# Nanobody changes at the interface with a DUF1127 protein

Target, a DUF1127 domain-containing protein from Alphaproteobacteria: MTVRTETFFAGTSLGERIASFRAELAVKAAKRRVYNQTLSELQSLSSRDLNDLGMSRSMIKSVAYEAAYGK

Starting nanobody: QVQLQESGGGLVQPGGSLRLSCAASGRTGSVINSSWFRQAPGKEREFVAVAFALSGFTFYADSVQGRFTVSRDDAKNTVYLQMNSLKPEDTAVYYCAIKVRDSSGNNYEYWGQGTQVTVSS

Backbone model:
């Protein structure tokens, strides 16, 4: 019986780590874009428009943050 | 100019579902948001849901959160309201509205005629 010790670094491990990191950066960038776009849209509305939607101007940053990052 | 036509209303039992559509025709310009409001007999019109065109952000009244979903199809100039787990309290005329910005930076609001939703056991 022949016993072989092989180290599998799934050589692709470095390539997979780079791809995973790029995917993570893309997710973060997409969330930042959602935040900025949402905030910009809410800022463009008058206070009356916001009140019609159940919002106040003082809460638009927190609303945009929740839209982009959840909860 | 811009005309909005709601459809999809009707009579449904509690716990049921309906999907409302609101098709826009005419020159809409730059749409800022699309929204749904409702008005029950003897009550003031109340906000239901809004979807923003640029970000896709959606926001809901507390009374419908988790049961209703608003969405937009920009290619068809149509906004939808999916209403699930309907309750008698949801009985109202539902109106869609869009807010648009013209080239001068002015905001305009257009309203549909409304569609009746009745939830009755």

The site comprised helical target residues, including Gln37, Thr38, Glu41, Leu42, Asp49, Leu53, Val63 and Ala67, together with loop residues such as Leu45 and Met55. The nanobody, numbered sequentially, met it through CDR2, framework Phe47 and CDR3 Lys99. All structures and binding effects were model predictions, which experiments might not reproduce. Each mutant was compared with the template, the best design up to that point.

## CDR2 opposite the target's Gln37 to Leu45

The p.Ala53Asp mutant was predicted to bind on par with the template and was not retained. Binder Ala53 and its replacement both only grazed target Glu41, so the added charge was probably too peripheral to matter.

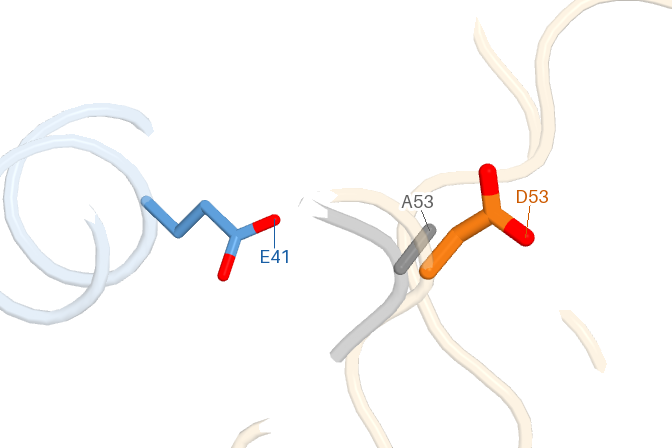
The p.Ala53Asp change beside target Glu41, with the old side chain gray, the new one orange and the target blue. The close-ups each come from a single predicted structure, whose polar contacts are dashed; only those that persist from model to model count as bonds in the text.

With p.Phe52Tyr, the complex was likely looser. Binder Phe52 had rested against target Glu41, Leu42 and Leu45, whereas the mutant could not be placed reliably. This largely greasy patch may favor a wholly nonpolar ring.

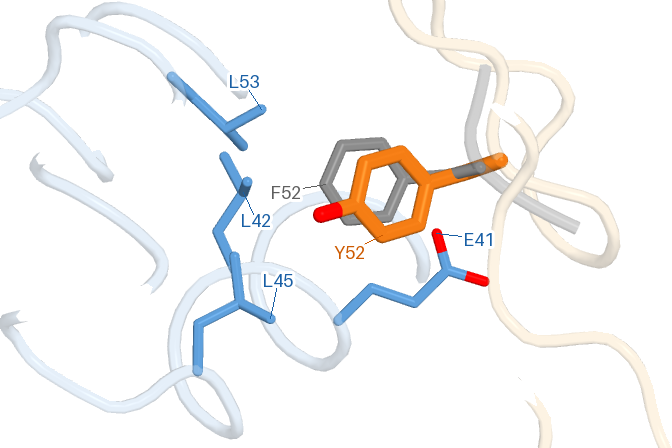
The p.Phe52Tyr change with target Glu41, Leu42, Leu45 and Leu53.

In the model, p.Ser55Asp made the binder far less sticky. Binder Ser55 had touched target Gln37 and hydrogen-bonded to Glu41 through both backbone and side chain. The mutant's position was uncertain, but aspartate presumably could not replace a small hydroxyl donor beside that carboxylate.

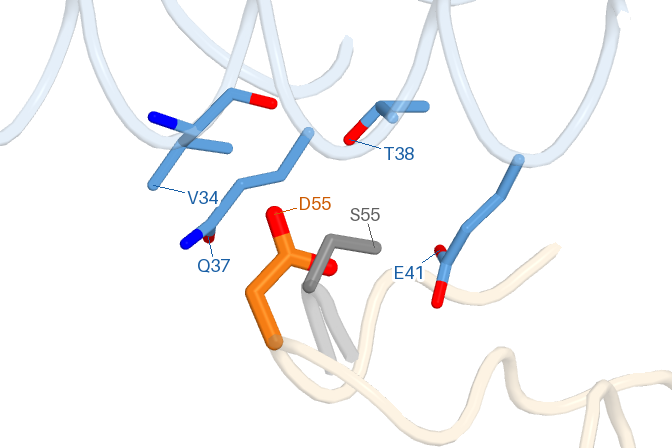
The p.Ser55Asp change, laid onto the earlier pose, with target Val34, Gln37, Thr38 and Glu41.

The p.Ser55Gln/p.Phe59Ser mutant was expected to bind much more weakly. It lengthened the side chain facing target Glu41 and removed the binder ring that had covered target Met55. No dependable arrangement emerged, and either change could have been responsible.

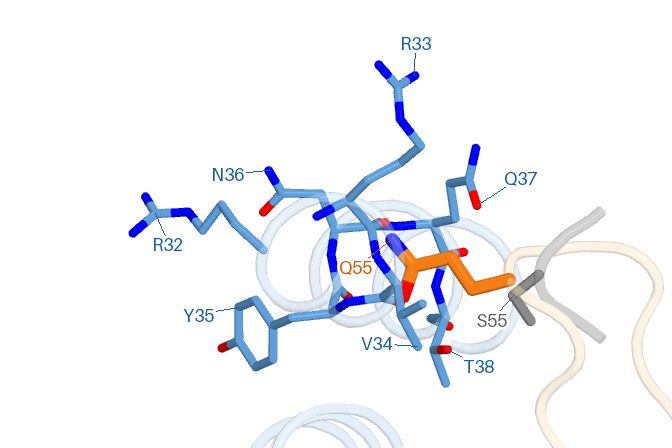
The p.Ser55Gln change, laid onto the earlier pose, along target Arg32 to Thr38.

The complex bearing p.Leu54Pro/p.Phe57Leu was likely far looser, and its geometry was unresolved. Binder Leu54 had contacted target Gln37 and made a backbone hydrogen bond to Glu41, while Phe57 had spanned target Thr38, Val63 and Ala67. Proline lacks an amide hydrogen to donate, a plausible cause that this pair did not isolate.

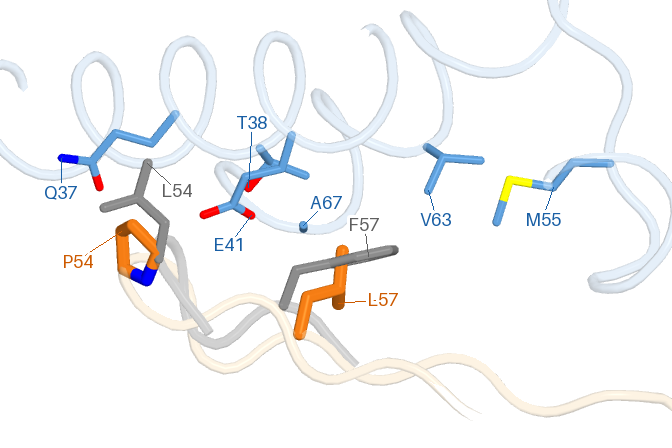
The p.Leu54Pro/p.Phe57Leu changes with target Gln37, Thr38, Glu41, Met55, Val63 and Ala67.

Modelled stickiness fell sharply with p.Phe52His/p.Leu54Thr, which yielded no trustworthy complex. Both changes put smaller, more polar groups where binder side chains had lain along the target from Gln37 to Leu45, so lost hydrophobic contact was a possible explanation.

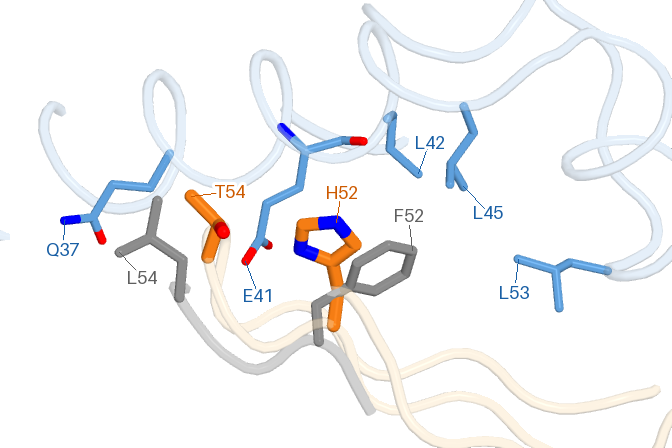
The p.Phe52His/p.Leu54Thr changes, laid onto the earlier pose, with target Gln37, Glu41, Leu42, Leu45 and Leu53.

The p.Ser55Lys mutant was predicted to bind far more weakly and could not be positioned with confidence. Although lysine complements the charge of target Glu41, it fared poorly, as aspartate had. Serine's size and hydrogen-bond geometry therefore seemed more important than charge.

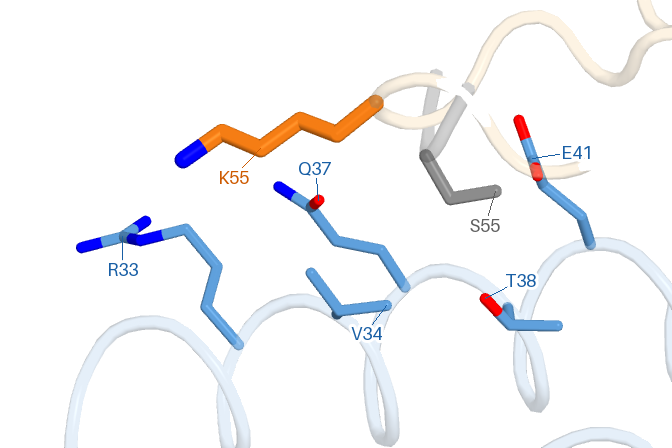
The p.Ser55Lys change, laid onto the earlier pose, with target Arg33, Val34, Gln37, Thr38 and Glu41.

## CDR3 and CDR2 around the target's Leu45 and Asp49

With p.Lys99Ala/p.Arg101Glu, the complex was likely much looser and had no well-defined structure. Binder Lys99 had leaned on target Leu45 and formed a salt bridge with Asp49, while Arg101 had merely brushed target Ser44. Losing the bridge and adding negative charge near an acidic surface could both have contributed.

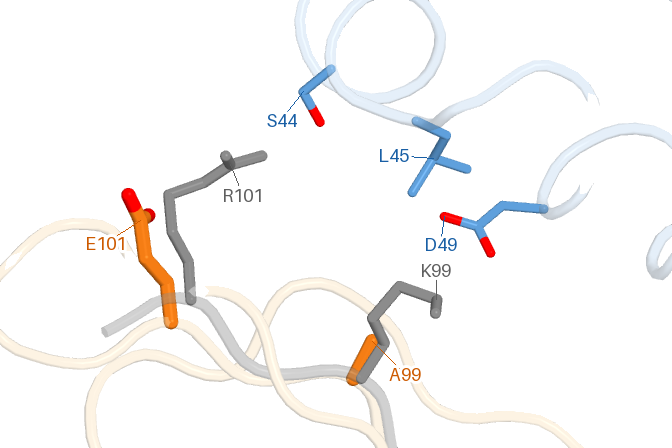
The p.Lys99Ala/p.Arg101Glu changes, laid onto the earlier pose, with target Ser44, Leu45 and Asp49.

In the prediction, p.Val50Ile/p.Phe52Pro rendered the binder less sticky, with its placement in doubt. Isoleucine added bulk where binder Val50 had met target Leu53, and proline removed the ring that had faced Leu42 and Leu45. The result agreed with a preference for Phe52, without separating the changes.

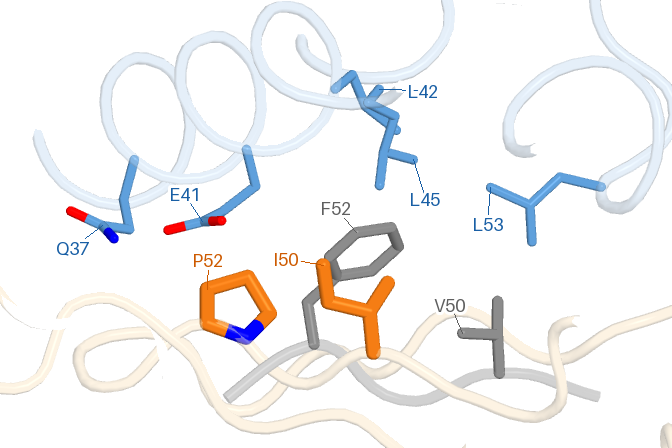
The p.Val50Ile/p.Phe52Pro changes with target Gln37, Glu41, Leu42, Leu45 and Leu53.

The p.Ser55Asp/p.Lys99Thr mutant was expected to bind much more weakly, again without a credible arrangement. It removed the binder side chains that had paired with target Glu41 and Asp49. Because p.Ser55Asp alone had caused a large predicted loss, little could be inferred about Thr99.

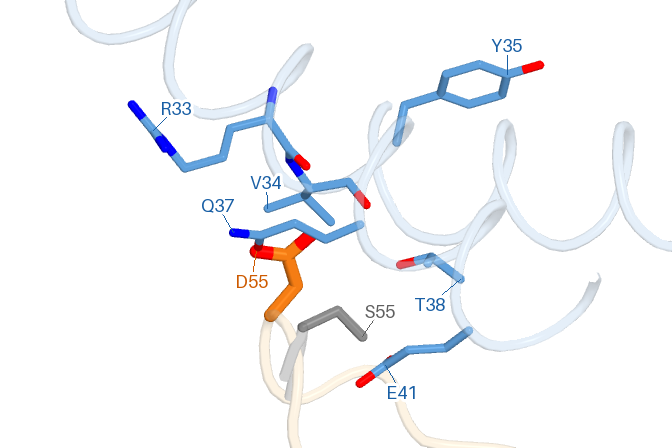
The p.Ser55Asp change, laid onto the earlier pose, with target Arg33, Val34, Tyr35, Gln37, Thr38 and Glu41.

## CDR2 around the target's Met55 and Val63

The complex bearing p.Phe59Tyr was likely tighter, and this mutant became the template. Binder Tyr59 preserved the contact with target Met55 and also reached Val63. No new hydrogen bond appeared, so broader packing was the more plausible explanation.

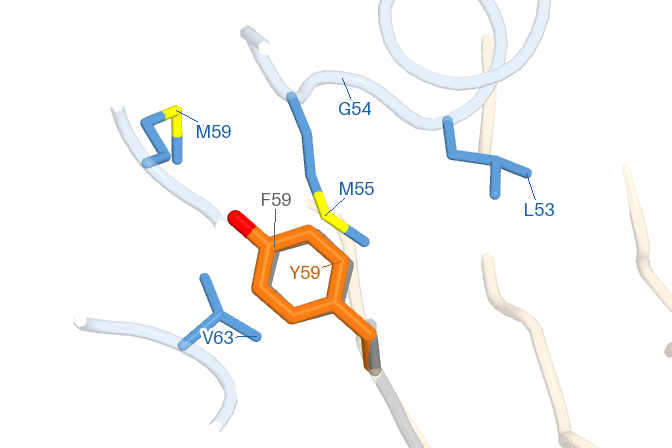
The p.Phe59Tyr change with target Leu53, Gly54, Met55, Met59 and Val63.

Computed stickiness declined with p.Phe57Ile/p.Tyr59Phe. Binder Ile57 retained target Ala67 but lost Thr38 and Val63, and Phe59 exchanged target Val63 for Met59. Added contacts, from binder Phe37 to target Asp52 and binder Leu54 to target Gln37, apparently did not compensate. Reverting Tyr59 could itself have explained the decline.

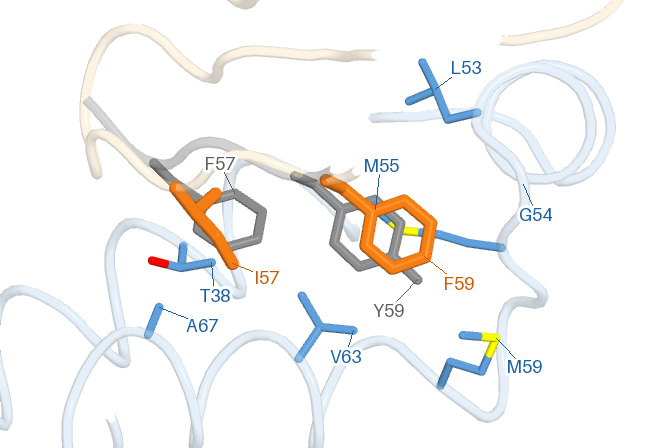
The p.Phe57Ile/p.Tyr59Phe changes with target Thr38, Leu53, Gly54, Met55, Met59, Val63 and Ala67.

The p.Phe57Leu mutant was predicted to bind about as well as the template and was not retained. Binder Leu57 kept target Thr38 and Val63 and traded Ala67 for Leu42, while binder Ser55 gained Thr38. A ring thus appeared dispensable here, which pointed toward proline as the problem in p.Leu54Pro/p.Phe57Leu, albeit on a different template.

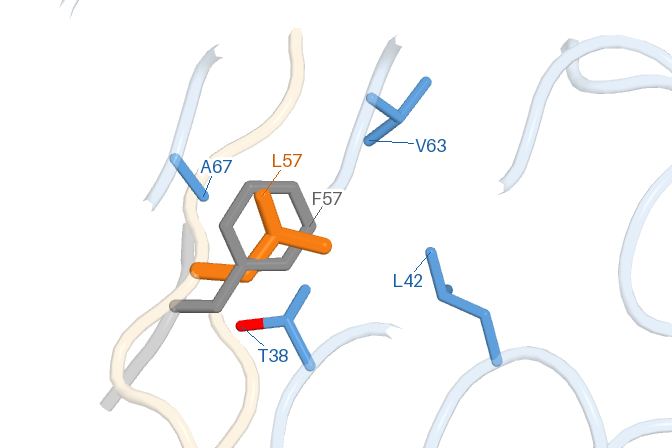
The p.Phe57Leu change with target Thr38, Leu42, Val63 and Ala67.

## CDR1 and CDR2 across the site

With p.Asn33Tyr/p.Leu54Phe, the complex was likely tighter, and both changes entered the template. Binder Asn33 had only skimmed target Leu45 and Leu53, whereas Tyr33 settled against them. Phe54 lost the backbone hydrogen bond to target Glu41 and lay only lightly on Gln37 and Glu41, while binder Phe57 gained target Leu42. The contacts suggested a benefit from covering the leucines, though neither change was tested alone.

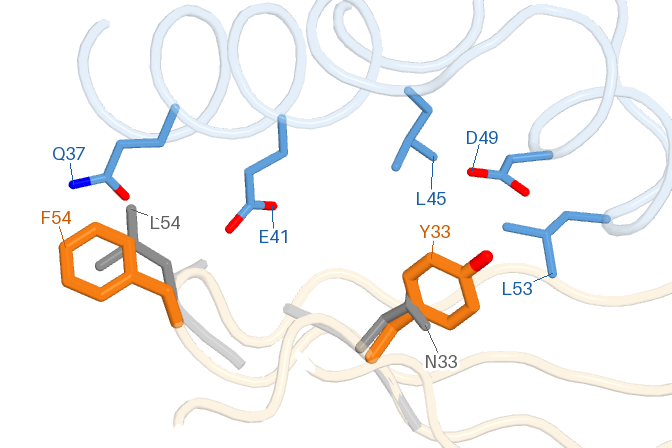
The p.Asn33Tyr/p.Leu54Phe changes with target Gln37, Glu41, Leu45, Asp49 and Leu53.

In the model, p.Phe57Tyr made the binder less sticky. Tyr57 hydrogen-bonded to target Glu66 and kept Val63 and Ala67, but left Thr38 and Leu42, and binder Tyr59 lost Val63. The hydroxyl seemingly drew the ring toward a polar partner at the expense of packing.

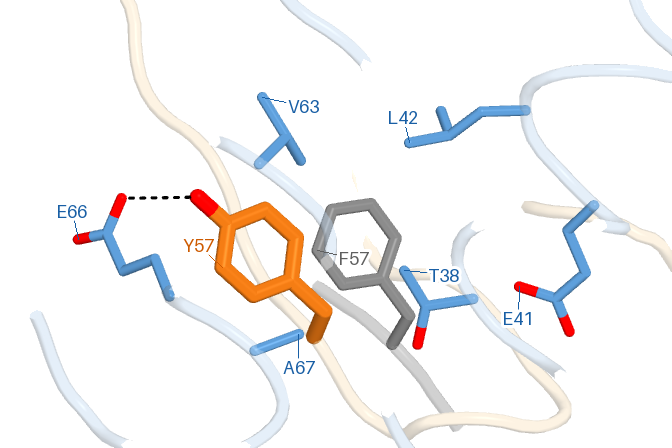
The p.Phe57Tyr change with target Thr38, Glu41, Leu42, Val63, Glu66 and Ala67.

The p.Ile32Leu/p.Phe57Leu mutant was expected to bind more strongly and became the template. Binder Leu32 grazed target Glu41, where Ile32 had made no consistent contact, and Leu57 held Thr38, Leu42 and Val63 while releasing Ala67. Binder Phe52 gained target Met55, and Phe54 closed onto Glu41, restoring the backbone hydrogen bond. CDR2 may have seated better, but since p.Phe57Leu had been neutral on an earlier template, neither change could be credited alone.

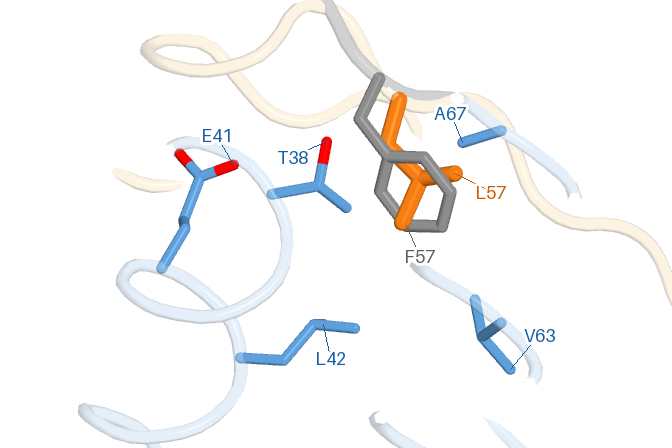
The p.Phe57Leu change with target Thr38, Glu41, Leu42, Val63 and Ala67.

The complex bearing p.Leu32Pro/p.Ala53Pro was likely looser. Both binder positions remained marginal to target Glu41. Binder Lys99 gained packing against target Asp49, while binder Glu109 approached the like-charged target Asp52. Repulsion or loop strain may have contributed, but contacts at the changed positions did not explain the loss.

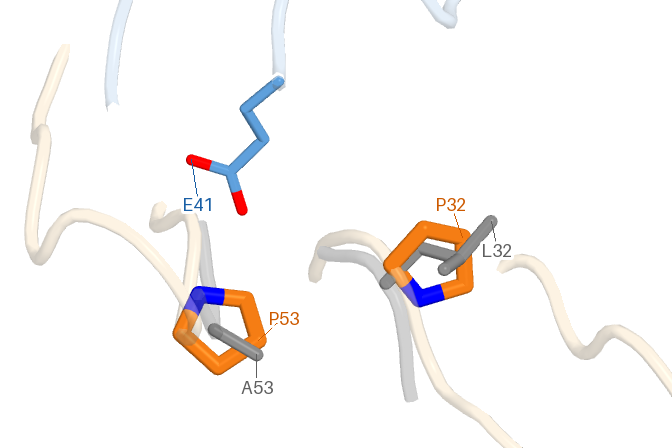
The p.Leu32Pro/p.Ala53Pro changes beside target Glu41.

## The resulting interface

The best design carried p.Ile32Leu/p.Asn33Tyr/p.Leu54Phe/p.Phe57Leu/p.Phe59Tyr. It was predicted to bind far better than the starting nanobody, with a confidently modelled interface.

Final nanobody: QVQLQESGGGLVQPGGSLRLSCAASGRTGSVLYSSWFRQAPGKEREFVAVAFAFSGLTYYADSVQGRFTVSRDDAKNTVYLQMNSLKPEDTAVYYCAIKVRDSSGNNYEYWGQGTQVTVSS

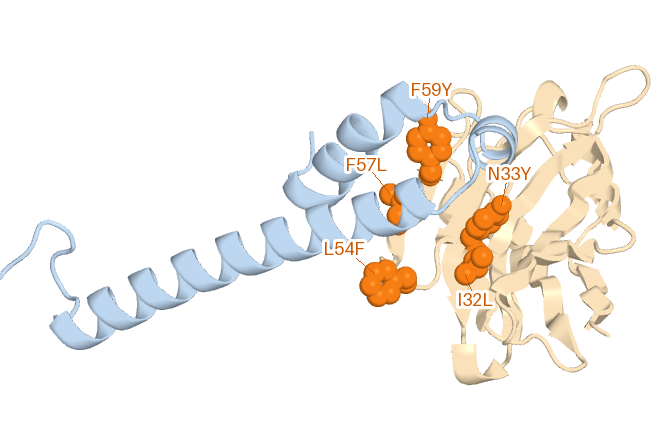
The final complex, with the target pale blue, the binder pale orange and side chains differing from the start as orange spheres.

The predictions favored broad hydrophobic coverage of target Leu42, Leu45, Leu53, Met55 and Val63. On the binder, this meant phenylalanine at the central position 52, leucine or phenylalanine at 57, and tyrosine at 59. Tyr33, Phe47 and Val50 completed the cover over target Leu53, although their individual contributions were not established.

The favored polar contacts were with the target's acidic residues. Binder Ser55 and the backbone at position 54 hydrogen-bonded to Glu41, and binder Lys99 formed a salt bridge with Asp49, though it was only ever changed in combination. The predictions argued against larger or charged residues at binder position 55 and against tyrosine at 52 or 57. Prolines in CDR1 and CDR2 and the removal of positive charge from CDR3 were also disfavored, on the less direct evidence of paired changes.